The target was a DUF2249 domain-containing protein from Halomicrobium, or possibly one domain of it. The site in question was a patch of helices and neighboring loops, where hydrophobic side chains lay among histidines and charged residues.

Here is the target sequence: MAATRLDLRDVPPSERHPMIHTAFETLDSGEALEIVNDHEPRPLFYEFQAEVDAFDAESYVCERREEGKYVATLPKQ

The binder was a 118-residue nanobody, which began as: QVQLVESGGGLVQAGGSLRLSCVVSGSSISSNILGWYRQAPGKQRELVAAIFSGGSANYVDSVKGRFTISKDNAKKTVYLQMNSLKPEDTADYFCNLWLDYTGREQVWGQGTQVTVSS

This is the structural model for those sequences.
């Protein structure tokens, strides 16, 4: 279930990496980080898969809600 | 203004080695994904290797065991050590940085030519 939601479309690119990693690390096991972005954040997914052991990559989802709005769910295990 | 400048390309005989360097200016690289791509004449540009912010690396199968990507955050430099070079490695090699790893913003270098003679 999503415990934290970040809308990155209002966040400067240079601040996104530390913000996302801090938010994810603060989650309890079984919670999820929800990210709102203007496109699918594929590089983020690959980095989390490679470097974040608590990331449940198999339960990751990203949905296009409308043009310019993608919602990615990053579950913590 | 973020800029990437590659160097280290050249002519080398098959079985030889080269080390490419990519110097980044205008940004740190500690929280970024960087990569090396290559493009041979008449072919599409392809990923060769990527290095993530924490130092983990991915490689295309054709270069595994022969190429090593690395970085030096203090020098803002990304390297590609290329060993056991083959004629099919001949290409323009490009450094790439994801300025926004959640977005589409990428920066490319101008490229450095690697030519491997048989």
């Amino acid at each position: 279930m999503a415990a934290t939601r970040l809308d990155l479309r209002d966040v400067p690119p240079s601040e996104r990496h530390p913000m996302i990693h801090t938010a994810f690390e603060t989650l309890d096991s079984g919670e999820a980080l929800e990210i709102v972005n203007d496109h699918e954040p594929r590089p983020l997914f690959y980095e989390f898969q490679a470097e974040v052991d608590a990331f449940d990559a198999e339960s990751y989802v990203c949905e296009r809600r409308e043009e310019g709005k993608y919602v990615a769910t990053l579950p913590k295990q | 203004q973020v800029q990437l400048v590659e160097s280290g390309g050249g002519l080398v005989q098959a079985g030889g080695s080269l080390r490419l360097s990519c110097v980044v200016s205008g940004s740190s690289i500690s929280s970024n994904i960087l990569g090396w791509y290559r493009q041979a004449p008449g072919k599409q540009r392809e990923l060769v290797a990527a290095i993530f912010s924490g130092g983990s690396a991915n490689y295309v199968d054709s270069v595994k065991g022969r190429f090593t990507i690395s970085k030096d955050n203090a020098k803002k430099t990304v390297y590609l050590q290329m060993n056991s070079l083959k004629p099919e490695d001949t290409a323009d090699y490009f450094c790439n940085l994801w300025l926004d790893y959640t977005g589409r913003e990428q920066v490319w270098g101008q490229g450095t030519q690697v030519t491997v003679s048989s």

Residues are numbered sequentially along each chain, without an antibody numbering scheme. All structures and changes in binding were computed, and none was measured at the bench.

In the starting model, the binder's CDR1 touched target H17, P43 and E47. CDR2 lay along the target helix bearing Y46 to E51, and CDR3 reached between target H17 and L44 and on toward H39. Each step was compared with the reference, the best design up to that point, and only mutations that improved on it were carried forward.

The first step, Y101N in CDR3, sharply reduced predicted binding. The tyrosine had rested against target H17, I20, L44 and E47, with a hydrogen bond to H21 and a backbone-to-backbone bond with L44. With asparagine, the binder could not be placed reliably. A short polar side chain was probably a poor filler for this partly hydrophobic pocket.

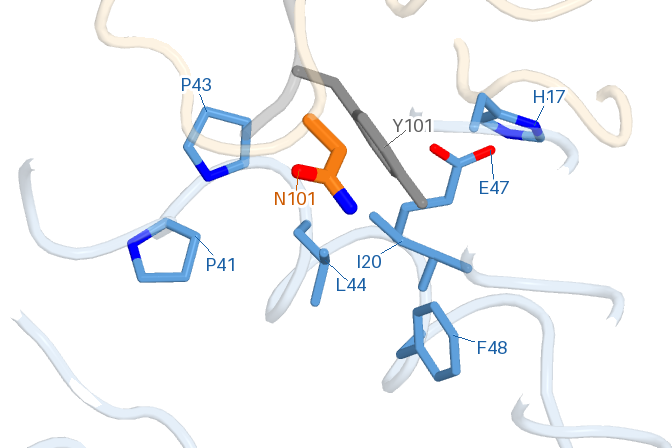
Y101N, overlaid on the reference pose, with the old side chain in gray, the new in orange, and target residues including H17, I20 and L44 in blue. Throughout, dashed lines are the polar contacts of just the one model drawn; the text goes by what most predictions agree on, which may be fewer bonds.

Step two combined G55L in CDR2 with D100F and Y101F in CDR3, and was computed to be strongly unfavorable. Binder G55 had made a backbone hydrogen bond to target E51, while binder D100 had touched target P13 and formed a salt bridge with R16. No dependable pose emerged. Losing that charge pair was a plausible cause, but the three mutations could not be separated.

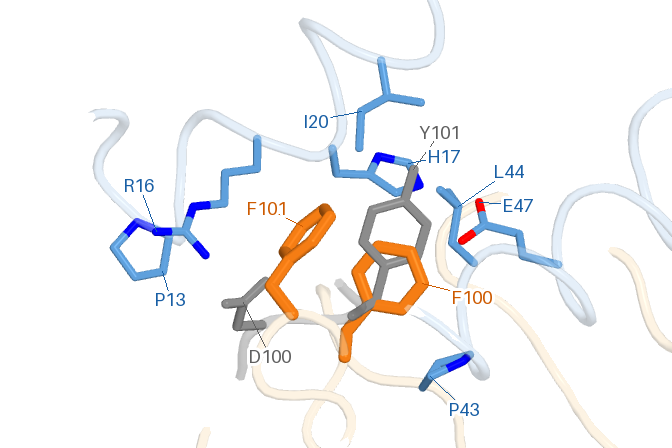
Y101F and D100F near target P13, R16, H17 and L44.

Next, G54D in CDR2 together with Y101N underperformed badly in silico. The backbone of binder G54 had bonded to target E51, and the new arrangement was uncertain. An aspartate might repel that glutamate, but Y101N had already done comparable harm alone.

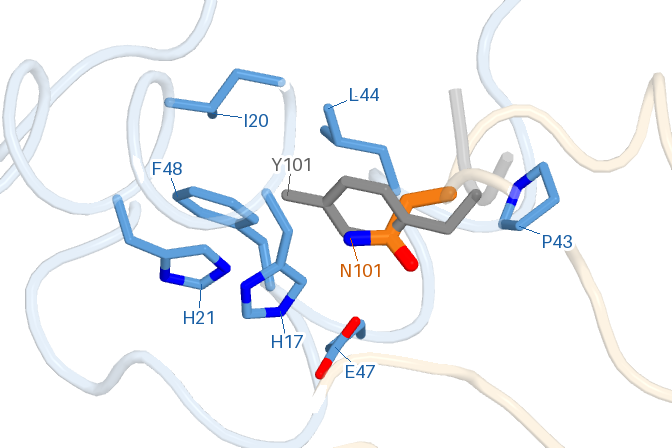
Y101N, overlaid on the reference pose, among target H17, I20, H21 and L44.

Step four made three CDR3 mutations, Y101W, G103S and R104D, and predicted binding was reduced. Tryptophan occupied the pocket and reached target F48, but pressed against H21 without the hydrogen bond. Serine kept the glycine's backbone bond to target H39 and added packing there. Aspartate traded the arginine's contacts with target H39 for a salt bridge to R42, and binder I33 lost touch with target E47. The new contacts apparently did not repay the losses.

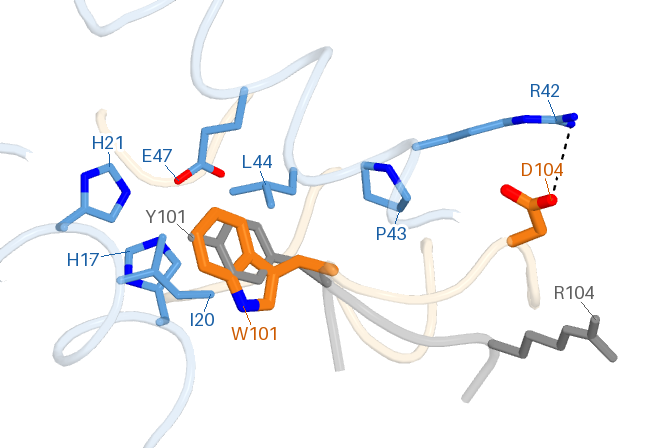
Y101W and R104D with target H17, H21, R42 and L44.

In step five, F52D in CDR2 was computed to be highly unfavorable. The phenylalanine had lain across target Y46, E47, A50 and E51, and the mutant had no trustworthy pose. Aspartate removed a broad nonpolar surface and would have put a negative charge near two glutamates, and both effects probably mattered.

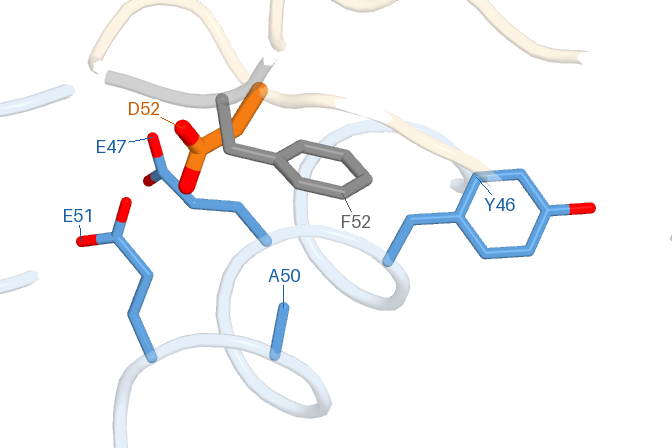
F52D beside target Y46, E47, A50 and E51.

Step six, I33L in CDR1, underperformed the reference in silico. Isoleucine had touched target P43 and E47, whereas leucine, the same size but branched differently, touched only P43. The lost contact may have contributed, though side-chain shape could have mattered more.

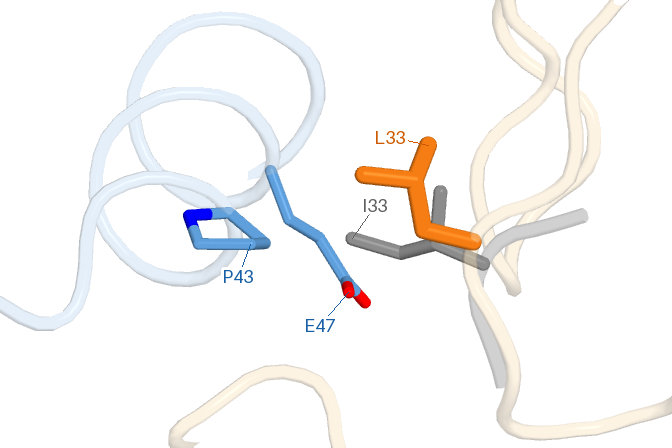
I33L next to target P43 and E47.

With S53N in CDR2, step seven, predicted binding fell steeply. The serine had hydrogen-bonded to target H17 and E47, and its backbone also bonded to E47. Asparagine left the complex poorly defined. Although also polar, it may have been too long to bridge the same partners.

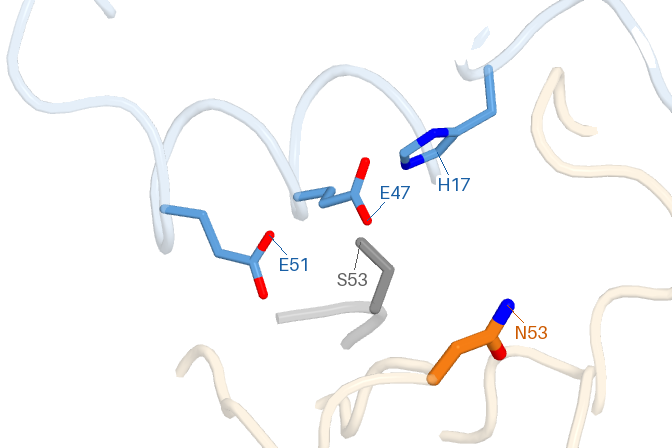
S53N with target H17, E47 and E51.

Step eight, F52L, greatly reduced predicted binding. Where the ring had covered target Y46, E47, A50 and E51, leucine gave no reliable arrangement. Since this mutation added no charge, the position seemed to need the size or flat face of an aromatic ring, beyond simple hydrophobicity.

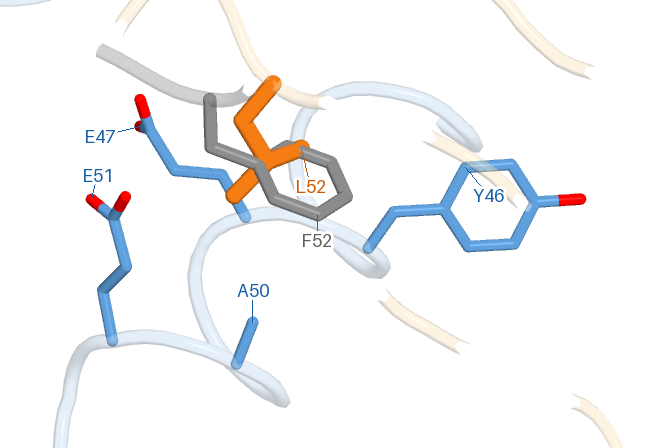
F52L beside target Y46, E47, A50 and E51.

The ninth step, D100Q, was computed to be very unfavorable. The aspartate had sat by target P13 and paired with R16, and with glutamine the binder's placement became doubtful. Glutamine is longer and neutral, so it can hydrogen-bond but cannot form a salt bridge, which suggested that the charge pair mattered.

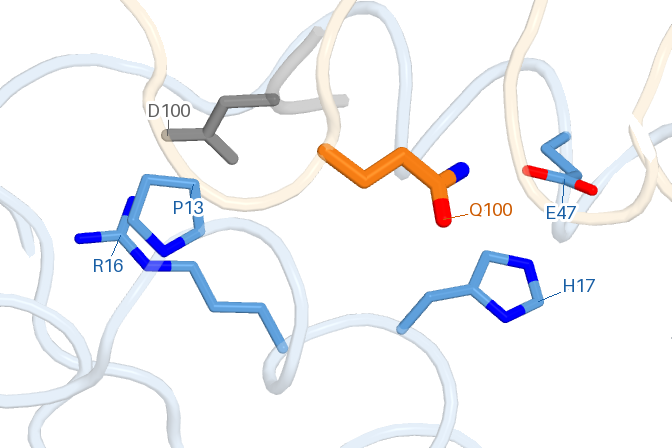
D100Q, overlaid on the reference pose, near target P13, R16 and H17.

Step ten paired F52G with G55V and underperformed by a wide margin in silico. No convincing pose remained. Glycine removed the ring from the target helix, which fitted the earlier results at binder position 52. Valine might also have disturbed the backbone bond to target E51, but its share was unknown.

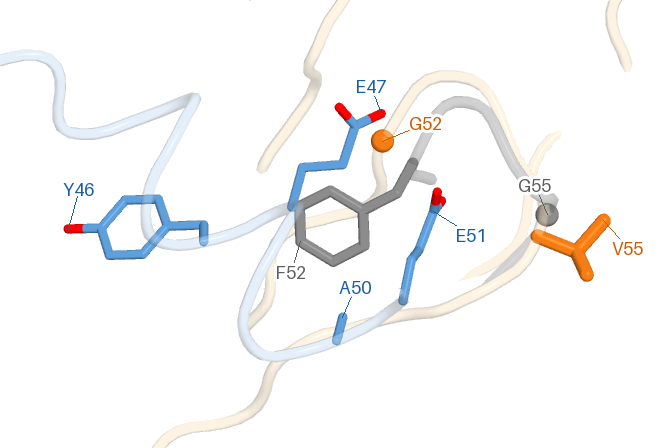
F52G and G55V along target Y46, E47, A50 and E51.

Y101W on its own, step eleven, reduced predicted binding. This time the tyrosine's pocket contacts gave way to an uncertain pose, so the new contacts offered no explanation. The penalty was milder than with asparagine, as might be expected if the pocket preferred a ring but accommodated the larger one less well.

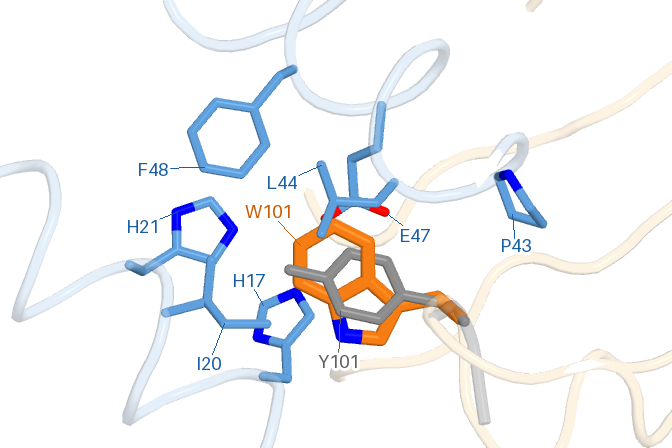
Y101W among target H17, I20, H21, L44 and F48.

Step twelve changed all three loops, with S31N, G54F and Y101G, and was computed to be heavily unfavorable. Binder S31 had touched target H17, and binder G54 had bonded to target E51, but the mutant could not be positioned with confidence. Emptying the tyrosine's pocket was a likely cause, though it was not isolated.

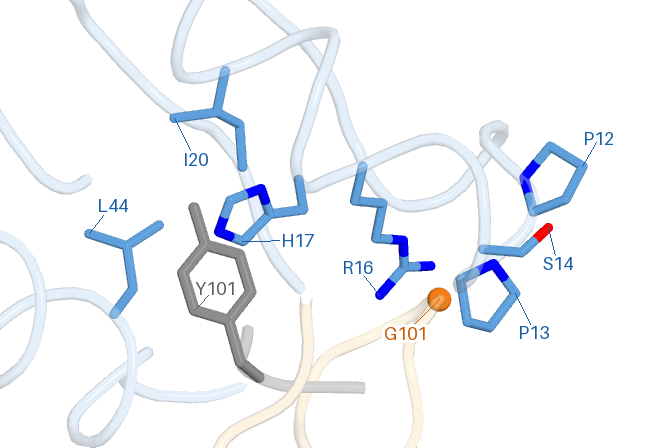
Y101G, overlaid on the reference pose, near target R16, H17, I20 and L44.

In step thirteen, T102Q in CDR3 brought a large drop in predicted binding. Threonine had nestled against target R16 and hydrogen-bonded to it, while its backbone bonded to target N37 and H39. Glutamine yielded no settled pose. A compact, branched side chain may have been needed to hold this stretch against the target.

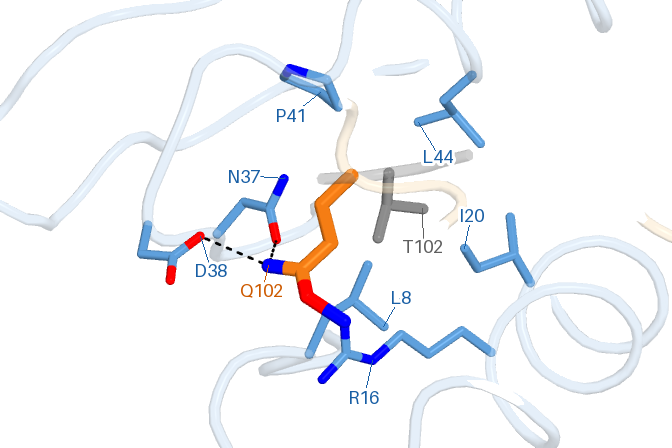
T102Q with target R16, N37, D38 and P41.

Step fourteen, G54V, underperformed severely in silico. The glycine had offered a backbone hydrogen bond to target E51, and with valine the docking was unreliable. Valine branches right next to the backbone, which may have kept the CDR2 turn from taking the required shape.

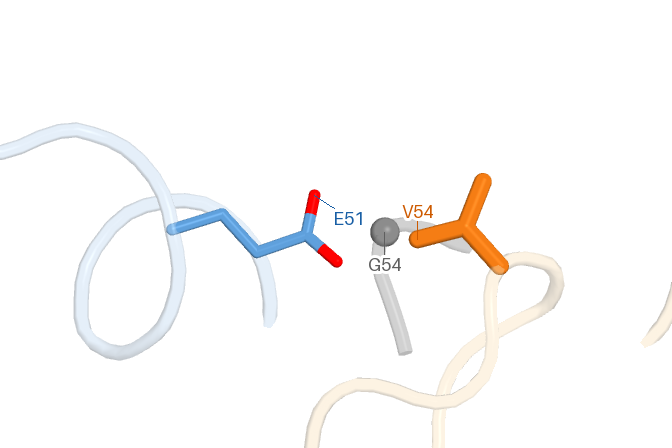
G54V beside target E51.

Step fifteen combined I33V, G54R and Y101F, and predicted binding was improved. Valine kept the contact with target P43 but lost E47, so that loss was compatible with a better design. Arginine preserved the backbone bond to target E51 and also lay against that residue. It is unbranched near the backbone, and its positive charge may have suited the acidic helix, although no salt bridge appeared.

Phenylalanine gave up the hydrogen bond to target H21, retained the other pocket contacts, and gained target P43 and F48. This suggested that the ring mattered more than the hydroxyl. No single mutation could be credited, and all three entered the new reference.

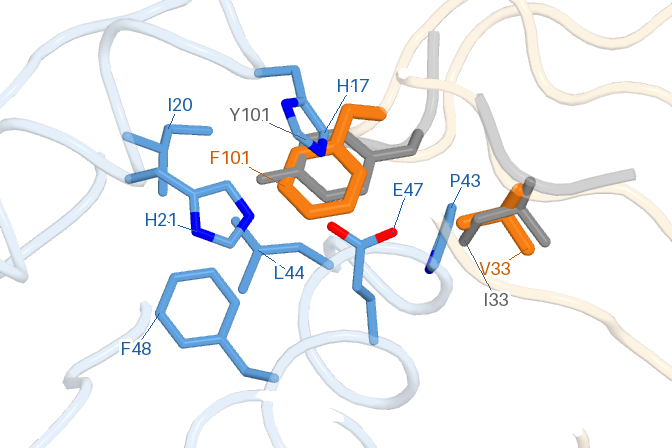
Y101F and I33V among target H21, P43, L44, E47 and F48.

On that background, step sixteen added S31N in CDR1 and S56K in CDR2, and outperformed the reference in silico. Asparagine touched target H17, as serine had. Lysine lost the serine's side-chain hydrogen bond to target E51 but kept the backbone bond and packing. These contacts did not explain the gain, though extra positive charge near the glutamates may have helped. Both mutations were carried forward.

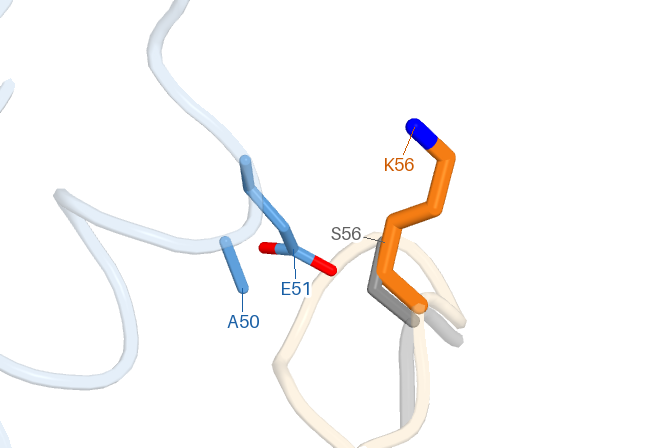
S56K next to target A50 and E51.

Step seventeen, G55Y with D100E, was computed to be strongly unfavorable. Tyrosine lost the glycine's backbone bond to target E51 and found no consistent partner. Glutamate kept the salt bridge to target R16 but lost the close fit against P13 and R16.

The effects also spread. Binder N31 and S53 lost their contacts with target H17, and binder F52 came away from target Y46. Binder V33 and A50 now touched that tyrosine instead, and binder K56 touched target A50. The interface seemed to have shifted, and either mutation could have been responsible.

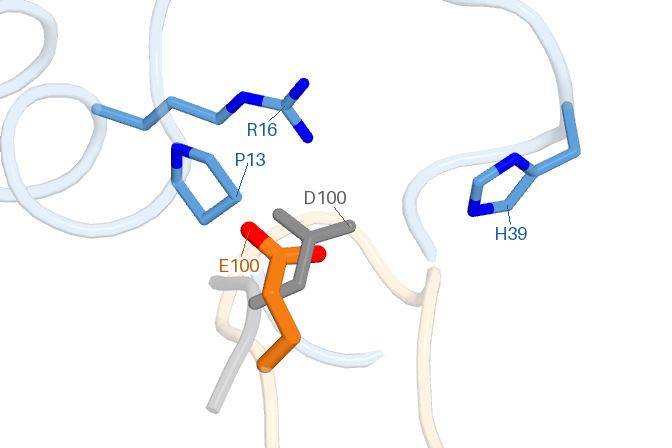
D100E with target P13, R16 and H39.

With D100T and T102P in step eighteen, predicted binding was greatly reduced. In the reference, binder D100 paired with target R16, and binder T102 bonded to target R16, N37 and H39 and touched P41. The mutant gave no credible pose. Threonine removed the charge, while proline removed both a hydroxyl and a backbone hydrogen-bond donor, so either could have broken this network.

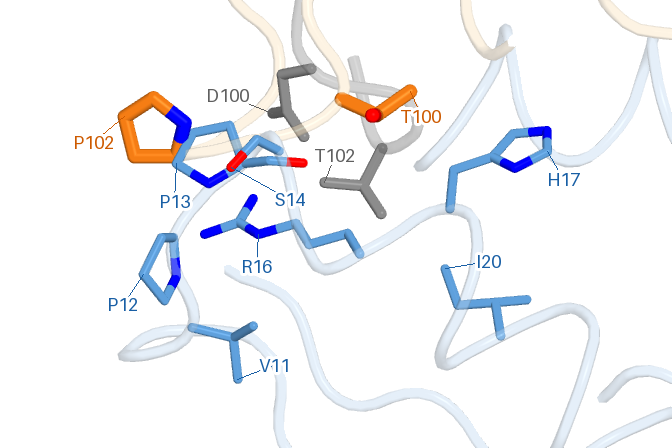
T102P and D100T, overlaid on the reference pose, near target P13, R16 and H17.

Step nineteen, R104G in CDR3, outperformed the reference by a wide margin in silico. Arginine had lain against target D38 and H39, with a salt bridge to the first and a backbone bond to the second, but it also sat near the positive target R16. Glycine only grazed target H39, and binder D100 now came close to the negative target D38. The contacts alone did not account for so large a gain. Relief of the repulsion between arginines, or greater freedom for the loop, may have outweighed the losses. The mutation was kept.

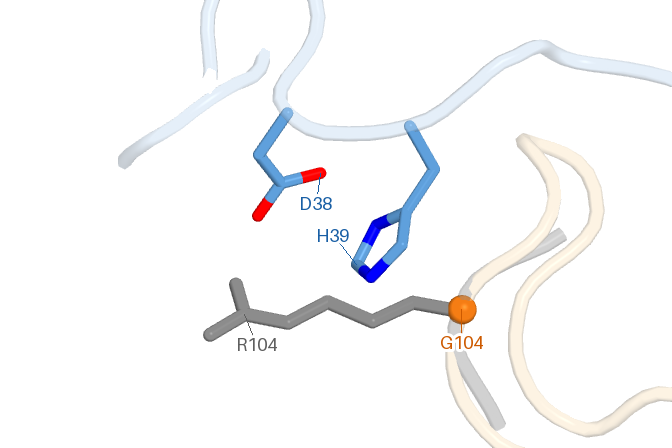
R104G beside target D38 and H39.

That design was the best overall. It carried S31N, I33V, G54R, S56K, Y101F and R104G, its interface was modelled with confidence, and its predicted binding was much improved over the start.

Its sequence was: QVQLVESGGGLVQAGGSLRLSCVVSGSSISNNVLGWYRQAPGKQRELVAAIFSRGKANYVDSVKGRFTISKDNAKKTVYLQMNSLKPEDTADYFCNLWLDFTGGEQVWGQGTQVTVSS

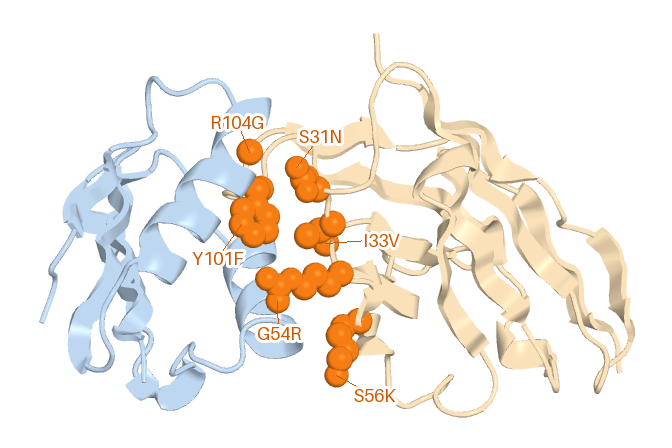
The whole final complex, with the target in pale blue, the binder in pale orange, and side chains that differ from the start as orange spheres.

So what did this target want from a binder? The predictions favored two aromatic anchors: phenylalanine at binder position 52, across the target helix from Y46 to E51, and phenylalanine or tyrosine at binder position 101, in the pocket around target I20 and L44. They also favored short polar side chains, with binder S53 at target E47, binder D100 at target R16, and binder T102 at target R16 and N37.

Around that core, the best model had binder N31 against target H17, and binder V33 and W98 against target P43. Binder R54, G55 and K56 held target E51 through their backbones, although the two basic residues were only tested alongside other mutations. The one gain traceable to a single mutation came from glycine in place of arginine at binder position 104.

On the binder, the predictions argued against replacing either anchor with a non-aromatic residue, against tryptophan at 101, valine at 54 and leucine at 33, and against longer amide side chains at 53, 100 and 102. They also cautioned against keeping a salt bridge for its own sake when the same side chain lay near a like charge.